Designing a minibinder against bacterial hemoglobin

A methionine of the target, bacterial hemoglobin from Rhodobacterales, lies where the first and second helices of a 75-residue minibinder both meet it. The surrounding site is largely helical and mixes hydrophobic side chains with polar and charged ones. Every structure and binding outcome here comes from computation, and nothing has been measured.

Target sequence: MDSSDIALVQASFARIFARKAELTDHFYKHLFARIPEVESLFQGDFIKQKEMFTTMLASTVRSLSNYESFEQLAKILASNHARFHLSEAHMQNAAQSLVAALHEVMEGKLTPEEEAAWTRAIIKLTSMMVTRPAKNAD

Starting binder: NEEEEQDKKVIDLFEYQIKILKKVKKKGMSKKAVAIVIFLFAYQSAVFLSPAKGKISKEAKKLKKEVDDLIKELQ

In silico complex, binder last:
């Protein structure tokens, strides 16, 4: 991910995060529309759910400002949960569902260049976090 | 202080995740739904643990192990 992508994500994030409560509500609404089965899991503590999401998003964007921090976050994630070997298809579907929900929440709030930068950043982060066999095996 | 506040956030995170993971186990959800929950929770864990650099309380470590064990059971 190049430096222009990082700058676009950071600038747009500052603009979007001013409305973090709205962002969180929209994200979960889109996620539940895509995978209704999980909605019942998150009943009962929407405040904590919102806090977890906003912390996660802000920390991700902060890590993008330093390429080494970004890679280190991905390595920590892989190390902490690498042994969770759901099927590769299910992991890819999970990542795509989360990316789509995030994109829909940002629809109309980003320029085309900003949208492309967010998409590349999320895809790269997701690919680094997904526990897949090396390129030779699965 | 900051270390105590971060540790409290980590404990709150793991308690929240345990509650949700137990619901997943009890309901017997599809592999698609399990994958989404595990992916989200793995990412949240890394985000919350990163500031502490692994220096979390004994209580937080116990809860982290319980989260990891529950996730392993769902695979």

That methionine is target Met52. At the start, binder helix 1 runs past it toward target Leu41, helix 2 lies against hydrophobic target residues including Met56, Leu77 and Met129, and helix 3 reaches target Arg83 and Phe84. Each trial makes replacements in the incumbent, the best binder so far, and is judged against it.

1. What happens when helix 2 takes Tyr43 to Phe and Phe48 to Tyr? Tyr43 hydrogen-bonds to target Thr60 and touches Met56, Leu77 and Met129, while Phe48 rests on target Met52 and Thr55. Result: predicted binding is about the same, and the incumbent stays. Phe43 keeps the hydrophobic contacts without the hydrogen bond, and Tyr48 keeps only Thr55. The bond to Thr60 therefore seems dispensable.

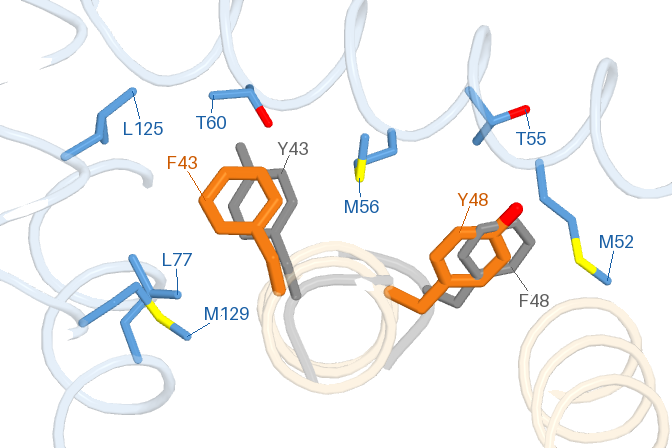
Tyr43 to Phe and Phe48 to Tyr near target Met52, Thr55, Met56 and Thr60, with old side chains gray, new ones orange and target residues blue. Only one of the repeated predictions is pictured each time, with dashes for its possible hydrogen bonds; the discussion ignores those that don't recur across predictions.

2. How does the binder respond to Leu40 to Pro in helix 2 and Asp68 to Leu in helix 3? Leu40 touches target Met56, and Asp68 forms a salt bridge with target Arg83. Result: the pair is predicted to weaken binding and is dropped. Pro40 only grazes the target, while Leu68 lies against Arg83 and Phe84 without a charge. Proline's strain on a helix, the lost bridge or both could be responsible.

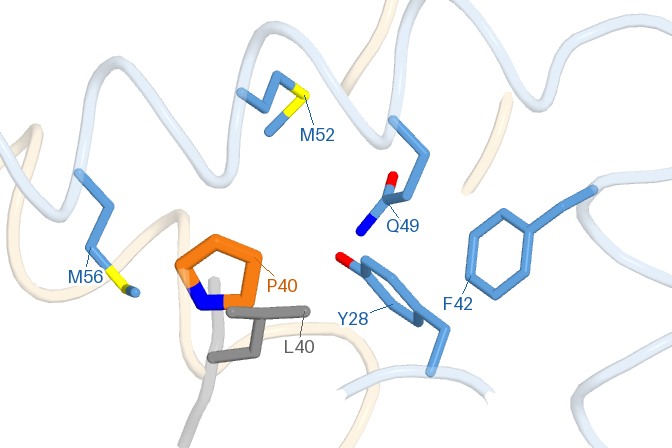
Leu40 to Pro, with target Tyr28, Gln49, Met52 and Met56.

3. What about Met29 to Tyr, in the loop before helix 2, with Phe48 to Tyr? Met29 touches target Glu37 and Leu41, and Phe48 touches target Met52 and Thr55. Result: this is predicted to strengthen binding, and both replacements enter the incumbent. Tyr29 keeps the same partners, Tyr48 keeps only Thr55, and binder Ile36 gains target Leu31. These modest shifts do not clearly explain the gain.

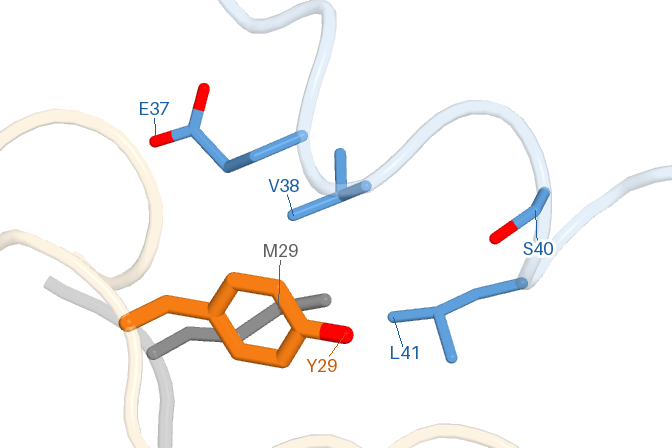
Met29 to Tyr beside target Glu37, Val38, Ser40 and Leu41.

4. What follows from Phe41 to Trp in helix 2 and Lys53 to Thr in the loop after it? Phe41 brushes target Phe42, and Lys53 lies against target Gln72. Result: the replacements are predicted to weaken binding, so neither is kept. Trp41 only skims target Phe42 and Gln49, and Thr53 nearly loses Gln72. The larger ring may add bulk without useful packing while the shorter threonine gives up reach.

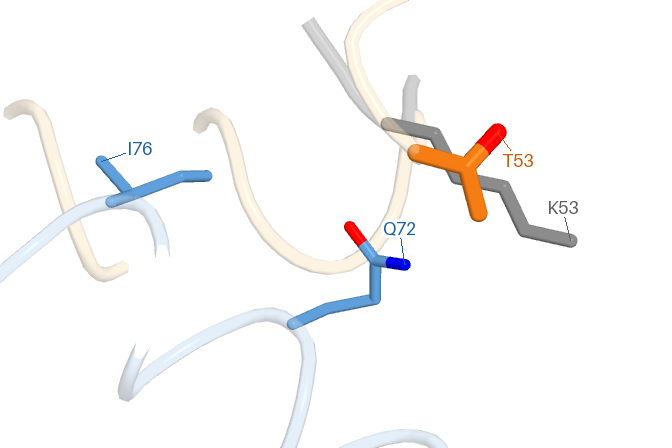
Lys53 to Thr near target Gln72 and Ile76.

5. How do Ile38 to Trp in helix 2 and Lys53 to Asn fare? In the incumbent, Ile38 scarcely reaches target Leu86, and Lys53 touches target Gln72. Result: predicted binding holds roughly level, and the incumbent remains. Trp38 settles against target Phe84 and Leu86, while Asn53 merely brushes target Ile76. A gain at one position may offset a loss at the other.

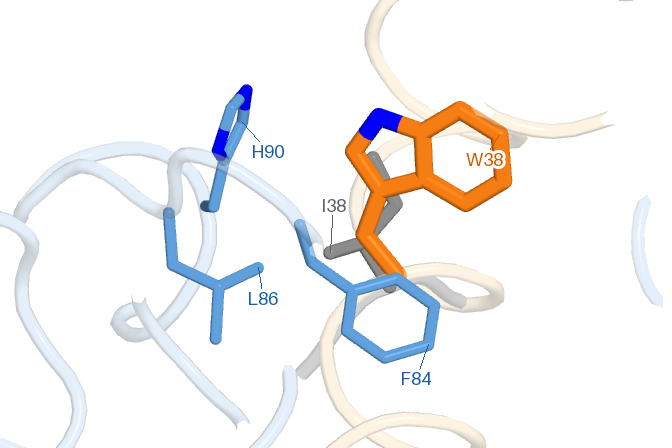
Ile38 to Trp beside target Phe84, Leu86 and His90.

6. Does anything change with Leu13 to Met in helix 1 and Tyr48 to Leu? Leu13 rests on target Met52, and Tyr48 on target Thr55. Result: little change in binding is predicted, and neither is adopted. Met13 still meets Met52, while Leu48 makes only glancing contact with Thr55. An aromatic ring at binder position 48 appears optional here.

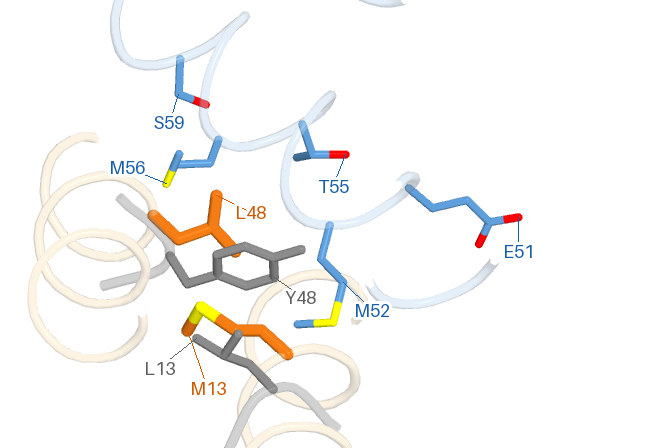
Tyr48 to Leu and Leu13 to Met around target Met52, Thr55 and Met56.

7. What comes of Ala42 to Gly in helix 2 with Asp68 to Glu? Ala42 touches target Phe84, and Asp68 at this stage only grazes target Arg83. Result: binding is predicted to stay much the same, leaving the incumbent in place. Gly42 makes a backbone hydrogen bond to target Asn80, and the longer Glu68 forms a salt bridge with Arg83. Glycine's tendency to loosen helices may cancel these gains.

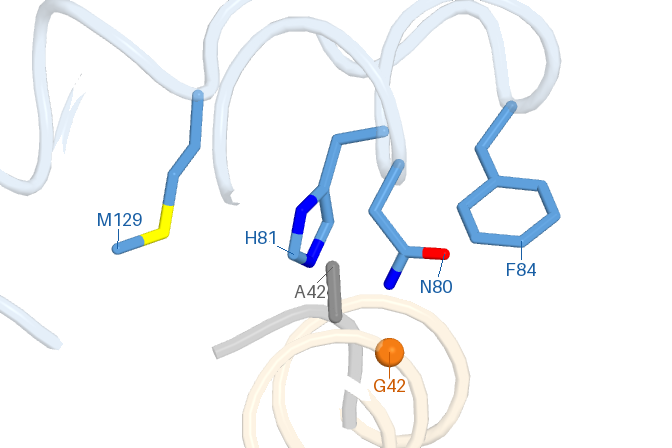
Ala42 to Gly near target Asn80, His81 and Phe84.

8. What is the effect of Tyr16 to His in helix 1 and Ser50 to Ala in helix 2? Tyr16 lies against target Asp45, Lys48, Gln49 and Met52, while Ser50 skims target Gln72, Leu73 and Ile76. Result: together they are predicted to strengthen binding, giving a new incumbent. His16 gives up Asp45 but hydrogen-bonds to Gln49, and Ala50 nestles against Gln72 and Leu73. The smaller ring may fit this polar patch better, and alanine favors a helix, so either could contribute.

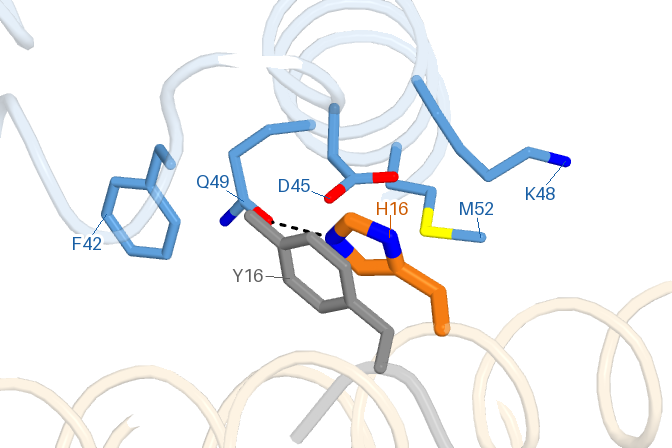
Tyr16 to His among target Asp45, Lys48, Gln49 and Met52.

9. How does helix 2 respond to Lys32 to Glu and Ile36 to Glu? Both old residues touch target Ile35, and Ile36 also meets target Leu31, Asn93 and Ala94. Result: the pair is predicted to weaken binding greatly and is discarded. Glu32 still touches Ile35, while Glu36 gains a salt bridge to target Arg34 but loses Asn93 and Ala94. Placing a charge among hydrophobic residues probably costs more than the bridge returns.

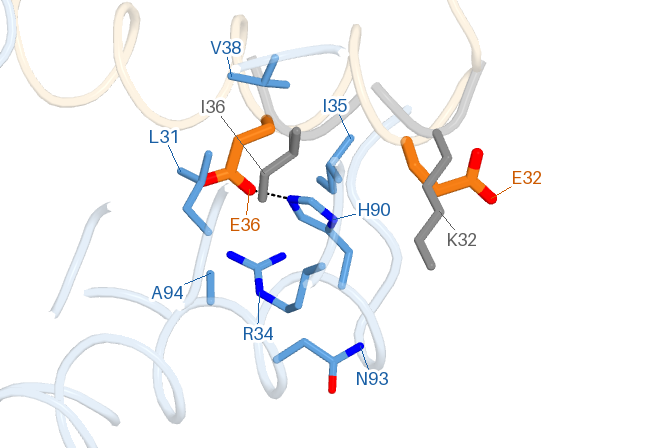
Ile36 to Glu and Lys32 to Glu near target Leu31, Arg34, Ile35 and Ala94.

10. What do Asp68 to Pro and, at the binder's end, Gln75 to Gly do? Asp68 now pairs with target Arg83, both residues touch target Phe84, and Gln75 hydrogen-bonds to its backbone. Result: they are predicted to weaken binding, so the incumbent stands. Pro68 hardly reaches either partner, and Gly75 has no stable contact. Lost polar interactions and a disturbed helix 3 are both plausible causes.

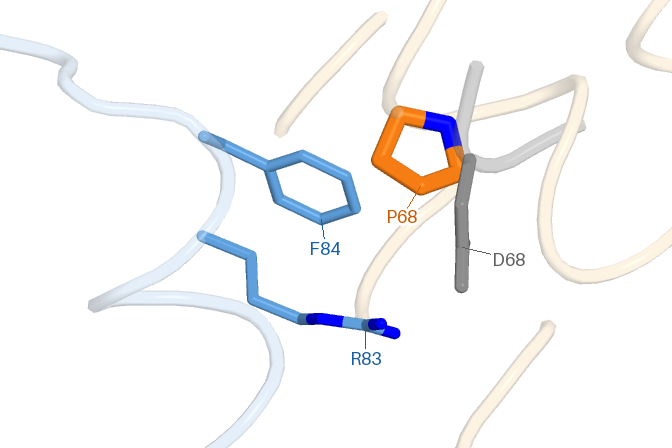
Asp68 to Pro beside target Arg83 and Phe84.

11. What if His16 to Tyr and Tyr29 to Met restore the starting residues? His16 touches target Lys48 and Met52 and hydrogen-bonds to Gln49; Tyr29 touches target Glu37 and Leu41 and now hydrogen-bonds to Ser40. Result: the reversal is predicted to weaken binding sharply and is not kept. Met29 lacks the Ser40 bond, and binder Ile20 and Lys23 lose contacts, perhaps because helix 1 shifts. Yet Tyr16 retains the Gln49 bond, and the contacts hardly explain so large a loss.

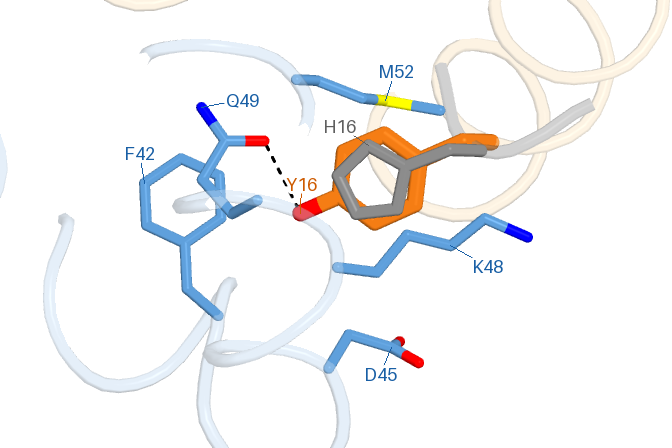
His16 to Tyr among target Asp45, Lys48, Gln49 and Met52.

12. Where do Leu40 to Ile and Gln44 to Glu, both in helix 2, lead? Leu40 now only brushes target Phe27, Leu31 and Ala94, and Gln44 touches target Met56. Result: they are predicted to strengthen binding, and both are carried forward. Ile40 fits against target Phe27 and Phe53, while Glu44 keeps Met56 and hydrogen-bonds to target Gln49. Closer hydrophobic packing and the added bond may each help.

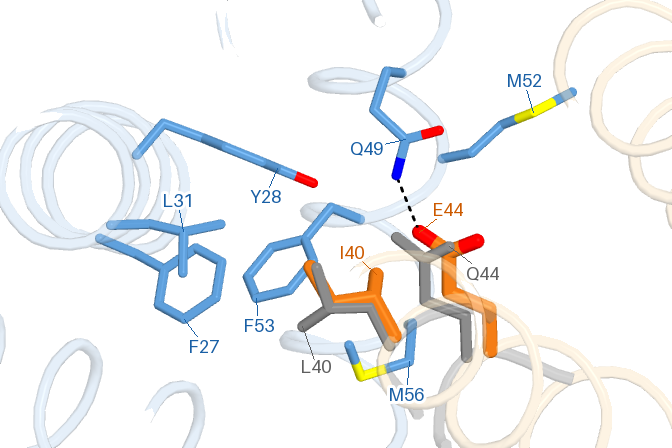
Gln44 to Glu and Leu40 to Ile, with target Phe27, Gln49, Phe53 and Met56.

13. What happens with Tyr29 to Ala and Tyr43 to Ser? Tyr29 touches target Glu37 and Leu41, while Tyr43 lies among target Met56, Leu77, Leu125, Thr126 and Met129. Result: this pair is predicted to strengthen binding and joins the incumbent. Ala29 keeps Leu41, and Ser43 hydrogen-bonds to target His81 through both backbone and side chain. Binder Ile38 also gains target Phe84 and Leu86, suggesting that less bulk lets helix 2 settle toward His81.

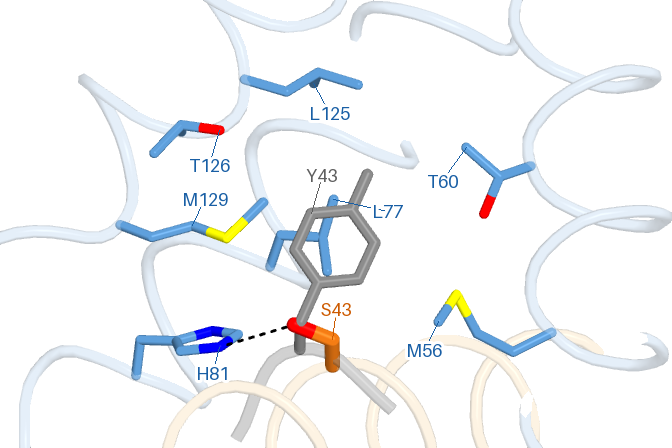
Tyr43 to Ser near target Met56, Leu77, His81 and Met129.

14. How do Ala46 to Ile in helix 2 and Asp68 to Thr compare with the incumbent? Ala46 sits against target Ile76, Leu77 and Asn80, and Asp68 pairs with target Arg83. Result: they are predicted to weaken binding severely and are dropped. The binder cannot be placed reliably, so its new contacts are unknown. Isoleucine may crowd a space suited to alanine, and threonine cannot form the salt bridge.

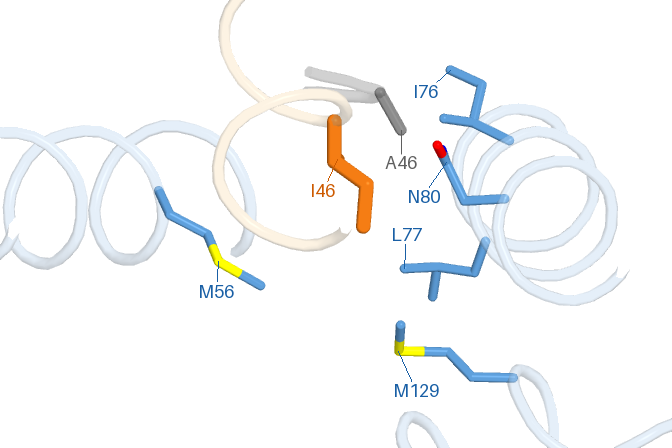
Ala46 to Ile, with target Ile76, Leu77 and Asn80.

15. What about Ala29 to His with Lys32 to Trp? Ala29 touches target Leu41, and Lys32 touches target Ile35. Result: the incumbent stays, as the pair is predicted to weaken binding greatly. His29 finds no lasting partner, while Trp32 keeps Ile35 and adds target His90. Binder Ile40 loses target Phe53, and binder Ser43 loses its backbone bond to target His81, so added bulk may displace helix 2.

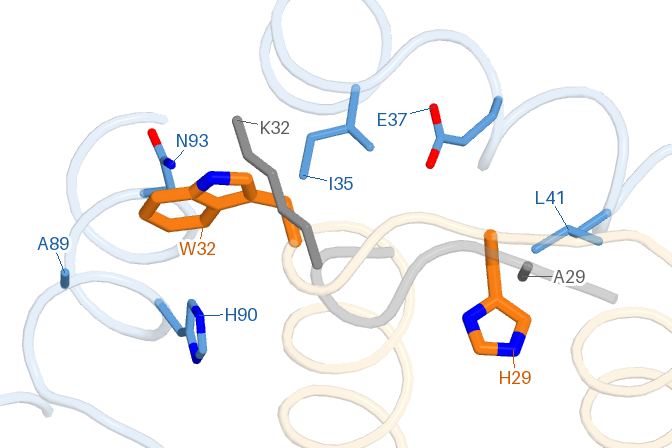
Lys32 to Trp and Ala29 to His near target Ile35, Leu41 and His90.

16. What follows from Leu13 to Lys and Lys32 to Ile? The old residues touch target Met52 and Ile35, respectively. Result: this combination is predicted to weaken binding and is set aside. Both contacts persist and Ile32 adds target His90, but binder Asp12 and Tyr48 lose Met52, and binder Ser45 loses its hydrogen bond to target Asn80. A lysine may suit Met52 poorly, though Ile32 could share the responsibility.

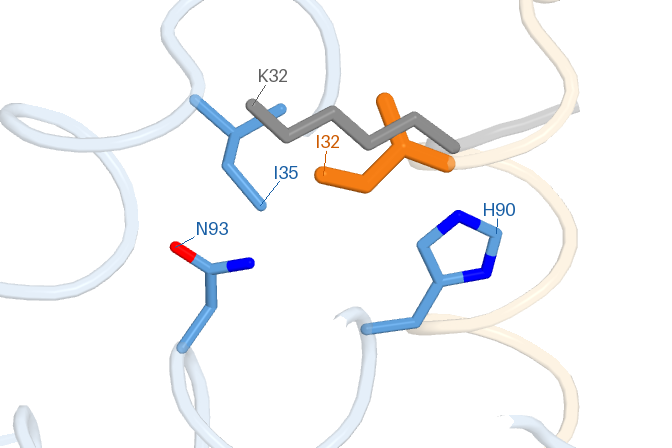
Lys32 to Ile beside target Ile35, His90 and Asn93.

17. How does helix 2 fare with Val37 to Leu and Ala50 to Trp? Val37 skims target Leu41 and Phe42, and Ala50 now just brushes target Ile76. Result: predicted binding is essentially unchanged, and the incumbent remains. Leu37 meets both partners more fully, and Trp50 spreads over target Ser63, Ser69, Gln72, Leu73 and Ile76. Losses elsewhere, including binder Ser30's backbone bond to target Glu37, may offset the added packing.

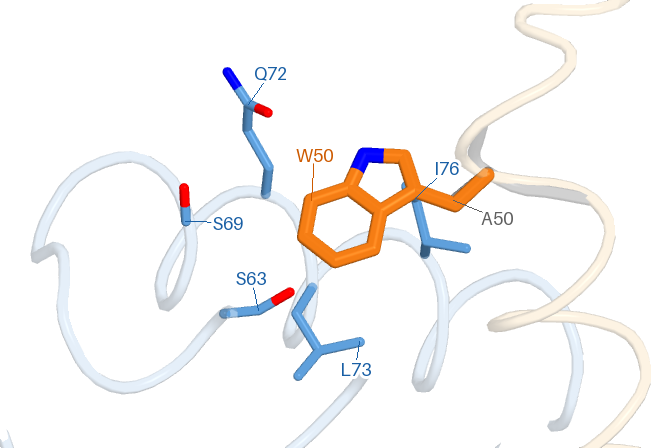
Ala50 to Trp, with target Ser63, Ser69, Gln72, Leu73 and Ile76.

18. What is the effect of Phe39 to Gly and Ile40 to Trp in helix 2? Phe39 lies among target His81, Leu86, Met91, Ala94 and Met129, and Ile40 meets target Phe27 and Phe53. Result: the pair is predicted to weaken binding by a wide margin and is rejected. Trp40 adds packing and a hydrogen bond to target Tyr28, but Gly39 only grazes Leu86 and Met91. A larger neighbor apparently cannot make up for the missing phenylalanine, and may itself crowd the site.

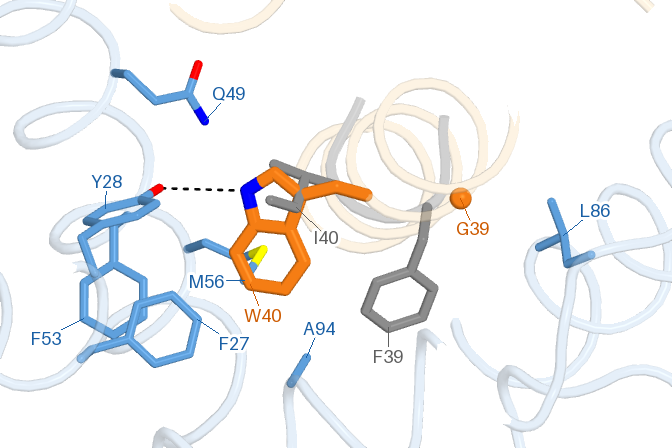
Ile40 to Trp and Phe39 to Gly among target Phe27, Tyr28, Phe53 and Leu86.

19. What comes of Ser43 to Lys and Glu44 to Asn? Ser43 hydrogen-bonds to target His81, while Glu44 bonds to target Gln49 and touches Met52 and Met56. Result: these replacements are predicted to weaken binding greatly, and neither is kept. Lys43 lies against target Met56 and Met129, and Asn44 retains only Met52. The lost hydrogen bonds and a charge placed among methionines are likely causes.

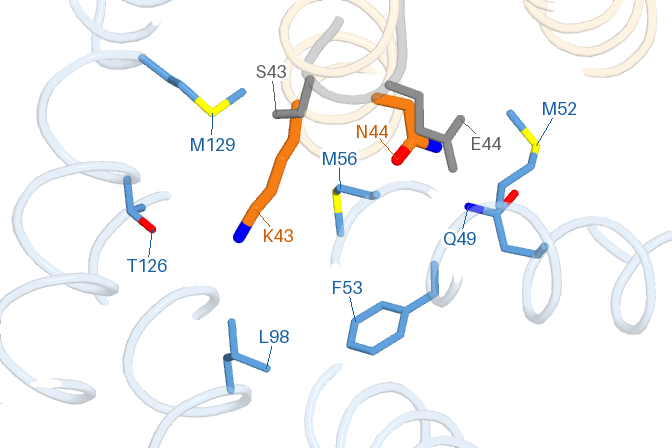
Ser43 to Lys and Glu44 to Asn near target Gln49, Met52, Met56 and Met129.

The best design overall is the incumbent from trial 13. Relative to the start, it carries Tyr16 to His, Met29 to Ala, Leu40 to Ile, Tyr43 to Ser, Gln44 to Glu, Phe48 to Tyr and Ser50 to Ala. Together these are predicted to strengthen binding greatly, and the interface is modelled with confidence.

Final binder: NEEEEQDKKVIDLFEHQIKILKKVKKKGASKKAVAIVIFIFASESAVYLAPAKGKISKEAKKLKKEVDDLIKELQ

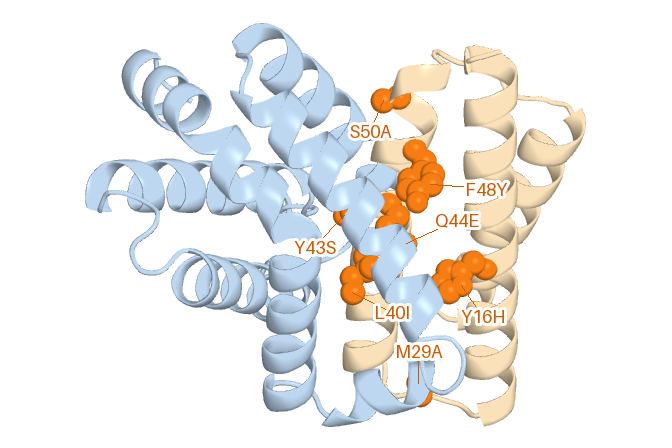
The whole final complex, with the target pale blue, the binder pale orange and side chains that differ from the start as orange spheres.

What does this target want from a binder? The predictions favor a helix 2 that combines fitted hydrophobic side chains with well-placed polar ones. Binder Ile36 covers target Leu31, Ile35 and Val38; binder Phe39 lies among target Leu86, Met91, Ala94 and Met129; and binder Ile40 meets target Phe27 and Phe53. Farther along, a small polar Ser43 bonds to target His81, binder Glu44 bonds to target Gln49, and a compact Ala46 sits against target Ile76 and Leu77.

Around that core, the predictions favor binder His16 near target Gln49, a hydrophobic residue at binder position 13 against target Met52, and an acid at binder position 68 facing target Arg83. Binder positions 37, 38, 48 and 50 appear more tolerant, although extra contact there need not improve predicted binding.

The predictions disfavor proline in the helices, charge at binder position 36, lysine at 13 or 43, loss of the ring at 39, added bulk at 46, and the tested substitutes for Lys32. Because replacements come in pairs, each of these preferences is an inference about a position whose effect is not cleanly isolated.